# Heavy- and light-chain changes in an antibody Fv against HypA

## The starting design and how it sits

The starting design was an antibody Fv, a heavy and a light variable domain, aimed at the bacterial hydrogenase maturation factor HypA. HypA helps supply nickel to hydrogenase enzymes. Both the structures and the outcomes described here are computed predictions; none of them was measured in an experiment.

Target, HypA: MHELSIAQGILDIIRDEAEKNSIERISAVRLKLGKLTAVEPSSLSFCFELITKGTLAEGARLEIETVPITGRCAQCGREFTLEDPFCNCPGCQGLKIDILTGREFYICEIETDD

Starting design, heavy and light chains: VH: DVQLQESGPGLVKPSQSLSLTCSVTGYPITSNHDLNWIRQFPGNKLEWMGYISGGGRTRYNPSLKNRVSITRDTSKNQFFLKLNSVTAEDTARYYCTRLYFAFDYWGQGTLVTVSA VL: DIVMTQSQKFMSTSVGDRVSITCKASQNVRDRLAWYQQKPGQSPKLLIYSASTRRTGVPDRFTGSGSGTDFTLTINNMKSEDLADYFCQQSRGHPYTFGAGTKLELK

Structure prediction before any mutation:
């Protein structure tokens, strides 16, 4: 998924929420972004800065909390951080790993001037 | 990579204006981080003075309204503090800093003394 | 304004000790709480943000805990290089505010 399209989607959500709540200006947006999404945070931030010019979100901070990939071995139950979703369990070398985190993509908070 | 550096006069007479410059390297000041001025008084108390956003909007500590202004020059990648009508109570070390979740990068700070 | 209270201005400690520094907010600040370390002649340095997240490069002996109004910075296995002032700071509401600081000293 292209970061520009993602940034536009974030802005669309912000506009909808602002309309519902009569918000005129956004000062910050906090986003949870899982590493499995393969979205580059710095690229997303740059795209967001570009597309928000002239909008209620111009100059708003885009605070991106990245969420690591974590999993649980189906064989031994060990929980660990993964660099790659296709790795083996570091404890028992089991091949079946249930992914617990890393798919996140949502807006946690929107801050307004008022 | 990210670096902030304060500069300006270290001595200011009462009733005059304090003017400081923060030079930023490692990222453009138009990015999505708020750029702040924070001062530290003798006795170590820290006070947030205000910010300028990547879009150029400002917000100030209400305790300083009417006396403080924050501006920028995006072509030089600098932002500025002006504090009017200073008194000895404005003697402090002044820091420029960046807000991203928290104040993650600070300048070294510059001591400003207000004395006759 | 949200008042941040660090009830101990000074704490005496020894190398190797477990030290807990507390911070209380006058209002619920959720997890919008940061901890800073400041050594003499230096700028504050960010240790912990979002109440419990260590900044990259901060040793794991520093841990932050709490949410809402009651927060704690814990230093396990205190080292001489950890002697400093420690400040909490909230970013939930404007103006952003700091605690008055806690100075760690040797016994």
């Amino acid at each position: 998924m292209h970061e520009l399209s993602i940034a536009q989607g974030i802005l669309d959500i912000i506009r909808d929420e602002a309309e519902k709540n009569s918000i005129e200006r956004i000062s910050a947006v906090r986003l949870k972004l899982g590493k499995l999404t393969a979205v580059e945070p710095s690229s997303l931030s740059f795209c967001f800065e570009l597309i928000t010019k002239g909008t209620l979100a111009e100059g708003a901070r885009l605070e991106i909390e990245t969420v690591p990939i974590t999993g649980r071995c189906a064989q031994c139950g060990r929980e660990f951080t993964l660099e790659d979703p296709f790795c083996n369990c570091p404890g028992c070398q089991g091949l079946k790993i249930d992914i617990l985190t890393g798919r996140e993509f949502y807006i946690c908070e929107i801050e307004t001037d008022d | 990579d990210v670096q902030l550096q304060e500069s300006g006069p270290g001595l200011v007479k009462p009733s005059q204006s304090l003017s400081l410059t923060c030079s930023v390297t490692g990222y453009p000041i138009t990015s999505n981080h708020d750029l702040n001025w924070i001062r530290q008084f003798p006795g170590n108390k820290l006070e947030w003075m205000g910010y300028i956003s990547g879009g150029g909007r400002t917000r100030y500590n209400p305790s300083l309204k009417n006396r403080v202004s924050i501006t920028r020059d995006t072509s030089k990648n600098q932002f500025f503090l002006k504090l009017n009508s200073v008194t000895a109570e404005d003697t402090a070390r002044y820091y420029c800093t960046r807000l991203y979740f928290a104040f993650d990068y600070w300048g070294q700070g510059t001591l400003v003394t207000v004395s006759a | 304004d949200i008042v941040m209270t660090q009830s101990q201005k000074f704490m005496s400690t020894s190398v190797g000790d477990r030290v807990s520094i507390t911070c209380k907010a006058s209002q619920n600040v959720r997890d919008r709480l940061a901890w800073y370390q400041q050594k003499p002649g230096q700028s504050p340095k960010l240790l912990i943000y979002s109440a419990s997240t260590r900044r990259t490069g901060v040793p794991d002996r520093f841990t932050g805990s709490g949410s809402g109004t009651d927060f704690t910075l814990t230093i396990n296995n205190m080292k001489s290089e950890d002697l400093a002032d420690y400040f909490c700071q909230q970013s939930r509401g404007h103006p952003y505010t700091f605690g008055a600081g806690t100075k760690l000293e040797l016994k």

Residues are numbered sequentially along each chain, so the numbers differ from standard antibody schemes.

In the starting model, the heavy chain covered the target's strand from R61 to E65 and the loop just before it. Heavy N32 lay against the target's E49 and A60, and its backbone hydrogen-bonded to E49. Heavy D34 formed a salt bridge with the target's R61, which heavy L99 also touched. Heavy Y100 hydrogen-bonded through its side chain to the backbone of L62 and I64 on the target. Heavy F101 rested against the target's R30, E63, I64 and E65, while its own backbone bonded to E63. Further out, heavy R57 reached the target's R25, E58 and D113.

The light chain brought positive charge to an acidic edge: light R30 paired with the target's E109, and light R32 with E109 and E111.

Each design below altered the running best, which at first was the starting design.

## Heavy G55A / light H94K

This design is predicted to bind more tightly than the starting design, and it became the running best. Heavy G55 had only grazed the target's G59, whereas A55 rested against E58. Light H94 had no lasting contact with the target, but K94 formed a salt bridge with the target's E111. A lysine is positively charged and suits this acidic edge, which may account for part of the gain. The two changes were made together, so their shares are unknown.

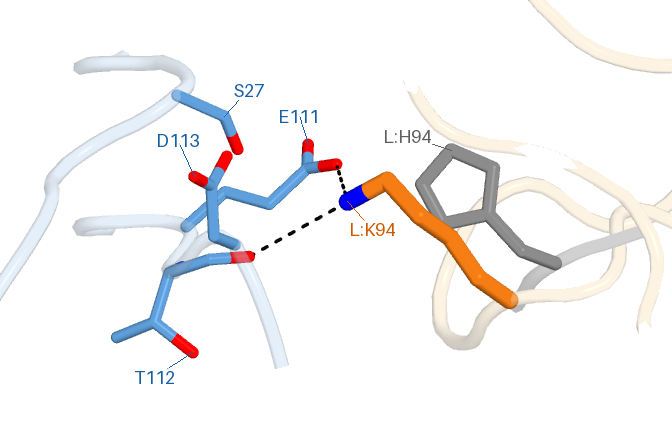
Close-up of light H94K near the target's S27, E111, T112 and D113, with the old side chain in gray, the new one in orange and the target in blue. Dashes in these pictures mark polar contacts in a single prediction; the description keeps to bonds found in a majority of the models.

## Heavy R57L

Swapping this arginine for leucine is predicted to be tolerated, with binding about level with the running best, which was kept. R57 had sat beside the target's R25, a residue of the same charge, and its side chain had hydrogen-bonded to the backbone of E58. L57 kept only a packing contact with E58. Losing the hydrogen bond may have been offset by removing one of two neighboring positive charges. Heavy N32 also shifted in the model, from E49 and G59 toward R61 and L62 of the target.

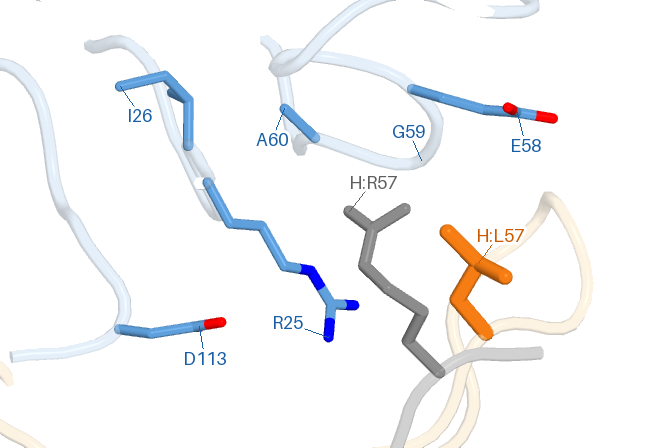
Close-up of heavy R57L near the target's R25, I26, E58, G59, A60 and D113.

## Heavy A55G / heavy Y100N

Predicted affinity falls with this pair, so the running best was unchanged. G55 gave up the contact A55 had made with the target's E58. At position 100, tyrosine had hydrogen-bonded to the backbone of the target's L62 and I64 and lain against E63; the shorter asparagine only grazed E63. Losing those hydrogen bonds is a likely contributor, but the design does not separate it from the return to glycine at 55.

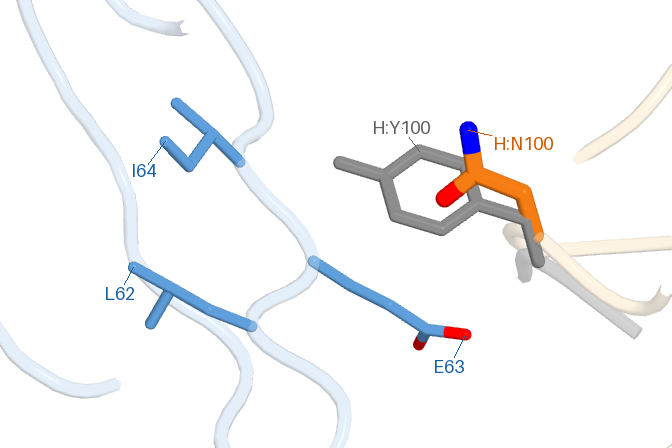
Close-up of heavy Y100N near the target's L62, E63 and I64.

## Light R30T

This change is predicted to be tolerated: binding came out much the same, and the running best stayed in place. Light R30 had formed a salt bridge with the target's E109, while the small, uncharged T30 made only slight contact there. A new salt bridge between heavy R59 and the target's D113 appeared in the model and may have compensated. This one arginine, at least, did not look essential.

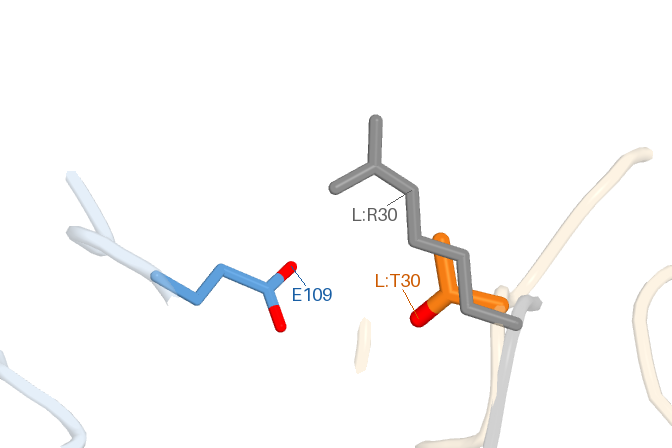
Close-up of light R30T near the target's E109.

## Heavy S53G / heavy Y100Q

The pair leaves predicted affinity about where it was, and the running best was not replaced. Heavy S53 had made only slight contact with the target's G59, and G53 made none that lasted. Q100 lost tyrosine's contact with E63 and its bond to the backbone of I64, but still hydrogen-bonded to the backbone of L62. That remaining bond may be why glutamine fared better here than asparagine had, although each was tested alongside a different second change.

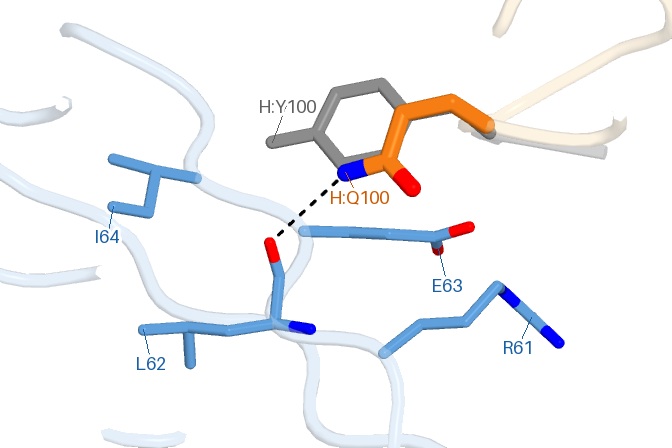
Close-up of heavy Y100Q near the target's R61, L62, E63 and I64.

## Light R30H / light D31W

Together these changes are computed to be unfavorable, and the running best was retained. Light R30 lost its salt bridge with the target's E109, and H30 found no stable partner. Light D31 had paired with the target's R30, despite sitting near the like-charged E109; W31 made no steady contact at all. Since R30T had been tolerated, the loss of the acidic D31 is the likelier cause, but D31W was never tried alone.

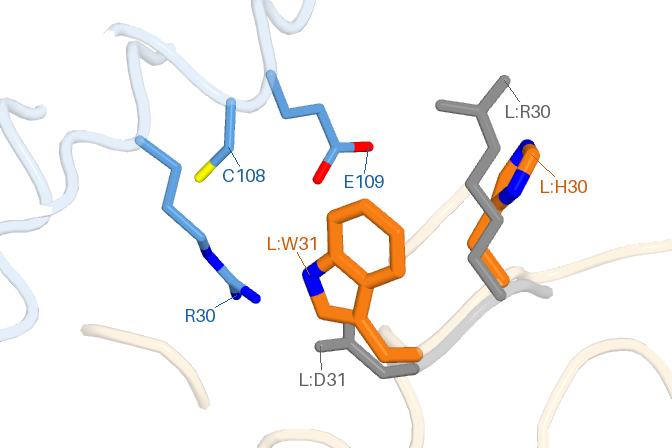
Close-up of light R30H and light D31W near the target's R30, C108 and E109.

## Heavy F101R

Arginine at this position is predicted to diminish binding, and the running best was left as it was. F101 had rested against the target's R30, E63, I64 and E65, with its backbone hydrogen-bonded to E63. R101 touched only E63, and the backbone bond was gone. A charged side chain is probably a poor replacement for a greasy one in a spot that includes I64 and the positively charged R30.

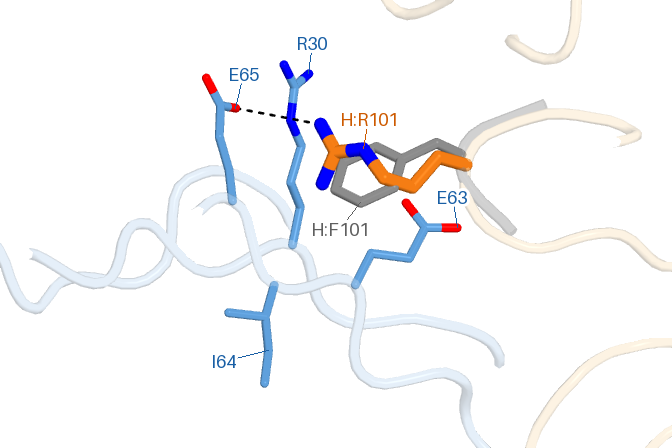
Close-up of heavy F101R near the target's R30, E63, I64 and E65.

## Heavy F101W / light Y96H

This design is predicted to bind about as well as the running best, which was kept. W101 reproduced all of phenylalanine's contacts, including the backbone hydrogen bond to the target's E63, as might be expected of another large aromatic. Light Y96 lost its hydrogen bond to the target's E111, and H96 made no lasting contact. Heavy R59 gained a salt bridge with the target's D114.

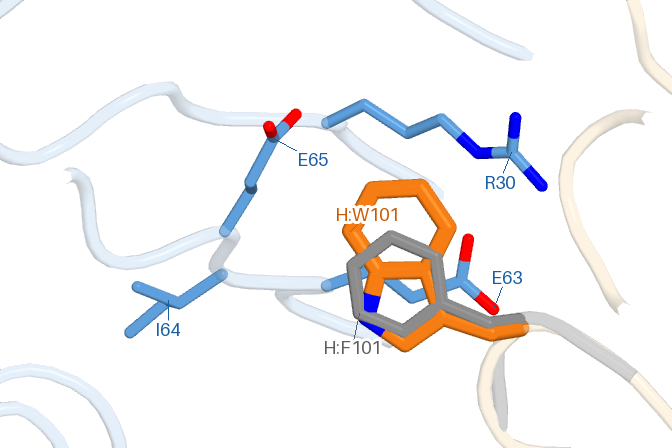
Close-up of heavy F101W near the target's R30, E63, I64 and E65.

## Heavy S31P / light K94H

The combination is predicted to bind more weakly than the running best, and neither change was carried forward. P31 rested against the target's E49, which S31 had only grazed. Its neighbor heavy N32, however, lost its backbone hydrogen bond to E49 and its side-chain bond to the backbone of A60. On the light chain, H94 gave up lysine's salt bridge with the target's E111. Either loss could have weakened binding, and this design cannot tell them apart.

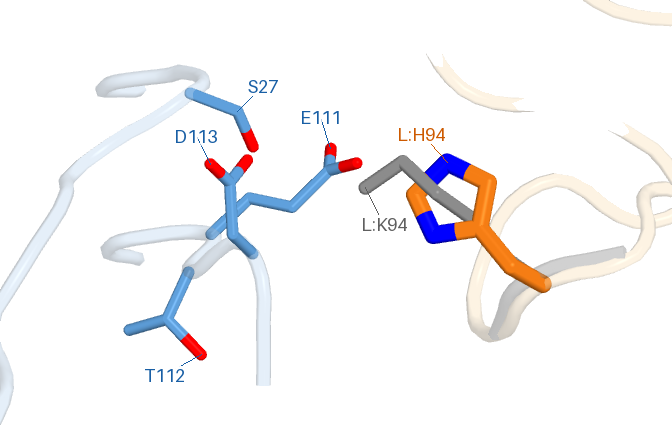
Close-up of light K94H near the target's S27, E111, T112 and D113.

## Heavy F101L

Leucine is predicted to be tolerated here, with no clear gain or loss, so the running best stood. L101 kept the backbone hydrogen bond to the target's E63 and still rested against E63 and E65, but it no longer reached R30 or I64. Being greasy, it may preserve enough of what phenylalanine provided. On the light chain, S50 gained a hydrogen bond to the target's E65, while R32 lost its salt bridge with E111.

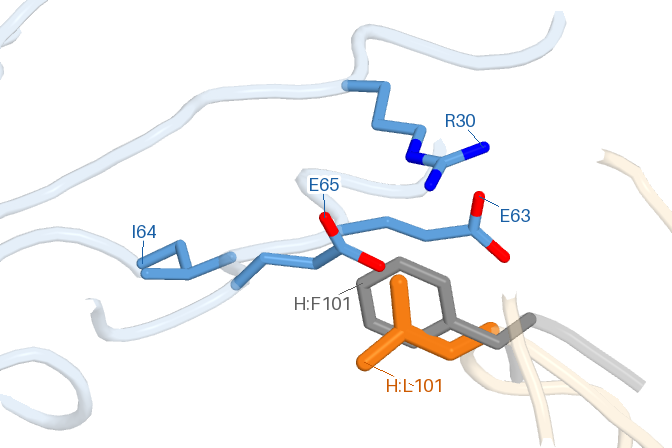
Close-up of heavy F101L near the target's R30, E63, I64 and E65.

## Heavy N32D

This single change is predicted to be damaging, and the running best was unchanged. N32 had hydrogen-bonded to the target's E49 through its backbone and to the backbone of A60 through its side chain, while resting against E49, G59 and A60. D32 made only slight contacts with S45, A60, R61 and L62. The loss of both hydrogen bonds probably mattered. New contacts from heavy R57 and R59, including a salt bridge with the target's D113, did not make up for it.

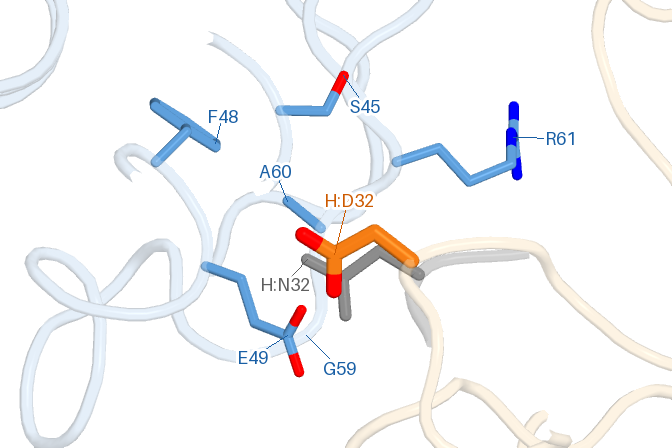
Close-up of heavy N32D near the target's S45, F48, E49, G59, A60 and R61.

## Heavy H33K / heavy L99F

Predicted affinity rises with this pair, and the design became the new running best. The contacts hardly explain why. K33, like H33 before it, only grazed the target's R61, and F99 rested against R61 just as L99 had. The larger, aromatic phenylalanine may cover that arginine better, but the two changes were never separated.

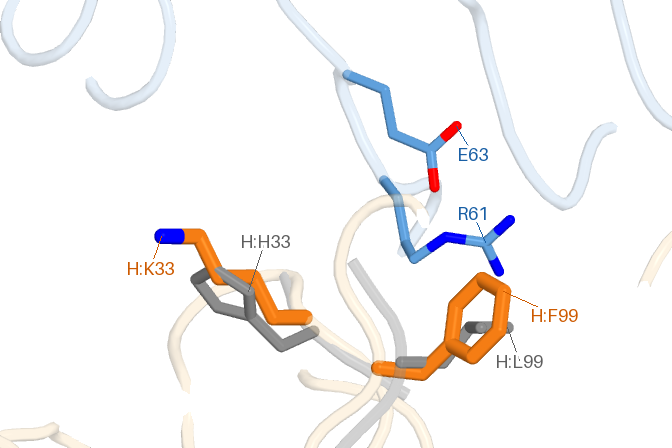
Close-up of heavy H33K and heavy L99F near the target's R61 and E63.

## Heavy D34G / light S91V

This design is predicted to bind more weakly, so the running best was kept. Heavy D34 had formed a salt bridge with the target's R61; G34, with no side chain to offer, only grazed it. Light position 91 had no steady contact with the target either before or after the change. Losing the charge pair is therefore the likelier cause, though not a proven one. Light R32 gained a salt bridge with the target's E63, which was evidently not enough.

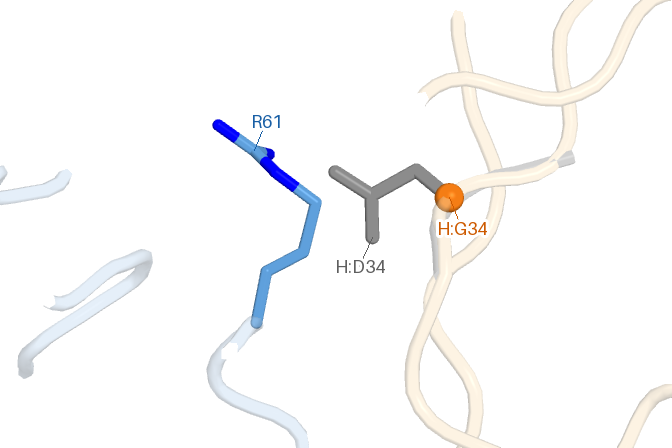
Close-up of heavy D34G near the target's R61.

## Heavy N32L / heavy R57Q

The pair is computed to be unfavorable, and the running best was retained. L32 rested against the target's F48, E49 and G59 but lost both of asparagine's hydrogen bonds. Q57 bonded to R25 and to the backbone of E58, giving up arginine's salt bridge with D113. Because position 57 had accepted leucine and N32D had failed alone, N32L is the stronger suspect. Greasy contact did not seem to replace the lost polar bonds.

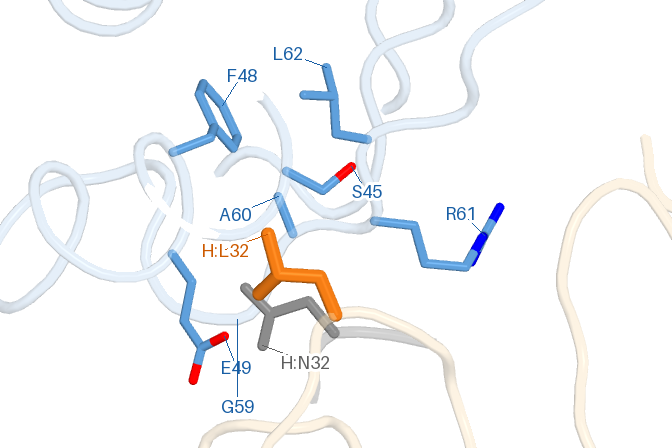
Close-up of heavy N32L near the target's S45, F48, E49, G59, A60, R61 and L62.

## Light S50L

Leucine at this position is predicted to boost binding, and the design became the running best. S50 had made a hydrogen bond to the target's R30. L50 gave that up and rested against both R30 and E65. As the only change made, it can be credited with the gain, perhaps because a larger, greasy side chain covers more of the target. Light R32 also gained a salt bridge with the target's E63.

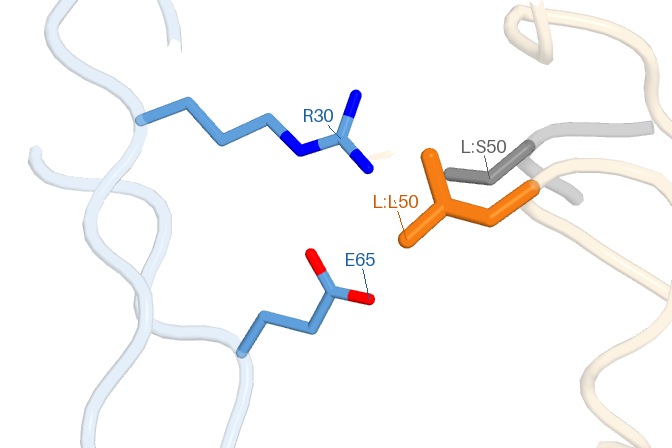
Close-up of light S50L near the target's R30 and E65.

## Heavy S31A

Alanine here is predicted to be tolerated, leaving binding essentially level and the running best in place. Both S31 and A31 made only slight contact with the target's E49, so there was little to lose.

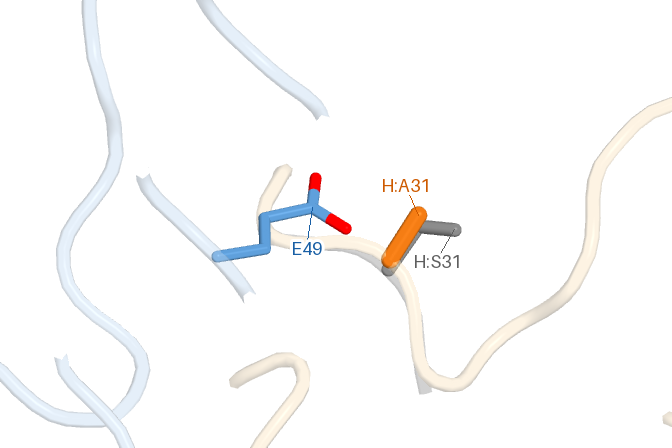
Close-up of heavy S31A near the target's E49.

## Light Y96P

Proline is also predicted to be tolerated, with no clear change in affinity, and the running best was not replaced. Y96 had only grazed the target's R61 and E111, and P96 made no lasting contact. Light K94 gained a hydrogen bond to the backbone of T112 on the target.

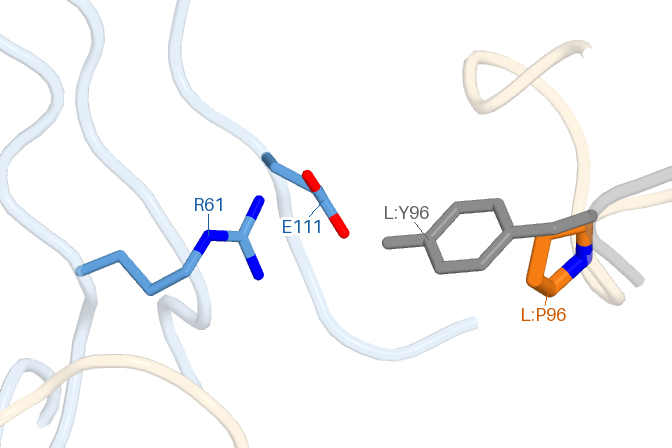
Close-up of light Y96P near the target's R61 and E111.

## The final design

The overall best was the design that introduced light S50L. It also carried heavy G55A, H33K and L99F, and light H94K. It is predicted to bind far more tightly than the starting design, and its interface is modelled with confidence.

Final design, heavy and light chains: VH: DVQLQESGPGLVKPSQSLSLTCSVTGYPITSNKDLNWIRQFPGNKLEWMGYISGAGRTRYNPSLKNRVSITRDTSKNQFFLKLNSVTAEDTARYYCTRFYFAFDYWGQGTLVTVSA VL: DIVMTQSQKFMSTSVGDRVSITCKASQNVRDRLAWYQQKPGQSPKLLIYLASTRRTGVPDRFTGSGSGTDFTLTINNMKSEDLADYFCQQSRGKPYTFGAGTKLELK

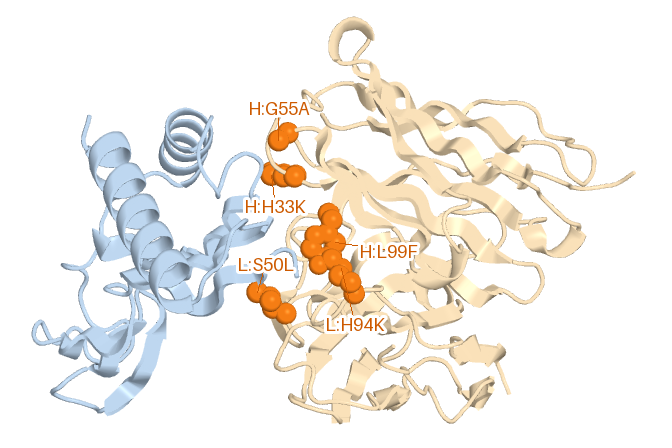
The whole final complex, with the target in pale blue, the binder in pale orange and the side chains that differ from the start shown as orange spheres.

## What this target wants from a binder

The predictions favor a heavy chain that meets the target's R61 to E65 strand with a mix of polar and greasy side chains. Heavy N32 is best left as asparagine: aspartate was damaging alone, and leucine did badly in a pair. Heavy 101 should be greasy, since phenylalanine and leucine both served, as did tryptophan in a pair, while arginine did not. Heavy 100 seems to need a side chain that can hydrogen-bond to the target's backbone. Tyrosine did this, and glutamine kept enough of it, but asparagine did not, with the caution that both replacements were tested in pairs.

The target's R61 appears to favor an acidic partner at heavy 34 and perhaps an aromatic one at heavy 99. Neither point was isolated.

On the light chain, leucine at position 50 has the clearest support. Lysine at 94 suits the acidic E111, and its arrival and removal went with better and worse predictions, though always alongside another change. Aspartate at 31 is probably worth keeping for the target's R30.

Other positions leave more freedom. Leucine was accepted at heavy 57, alanine at heavy 31, threonine at light 30 and proline at light 96, so a visible contact, even a salt bridge, is not always one the predictions depend on. The main things to avoid are a positive charge at heavy 101 and any change that costs heavy N32 its hydrogen bonds without replacing them.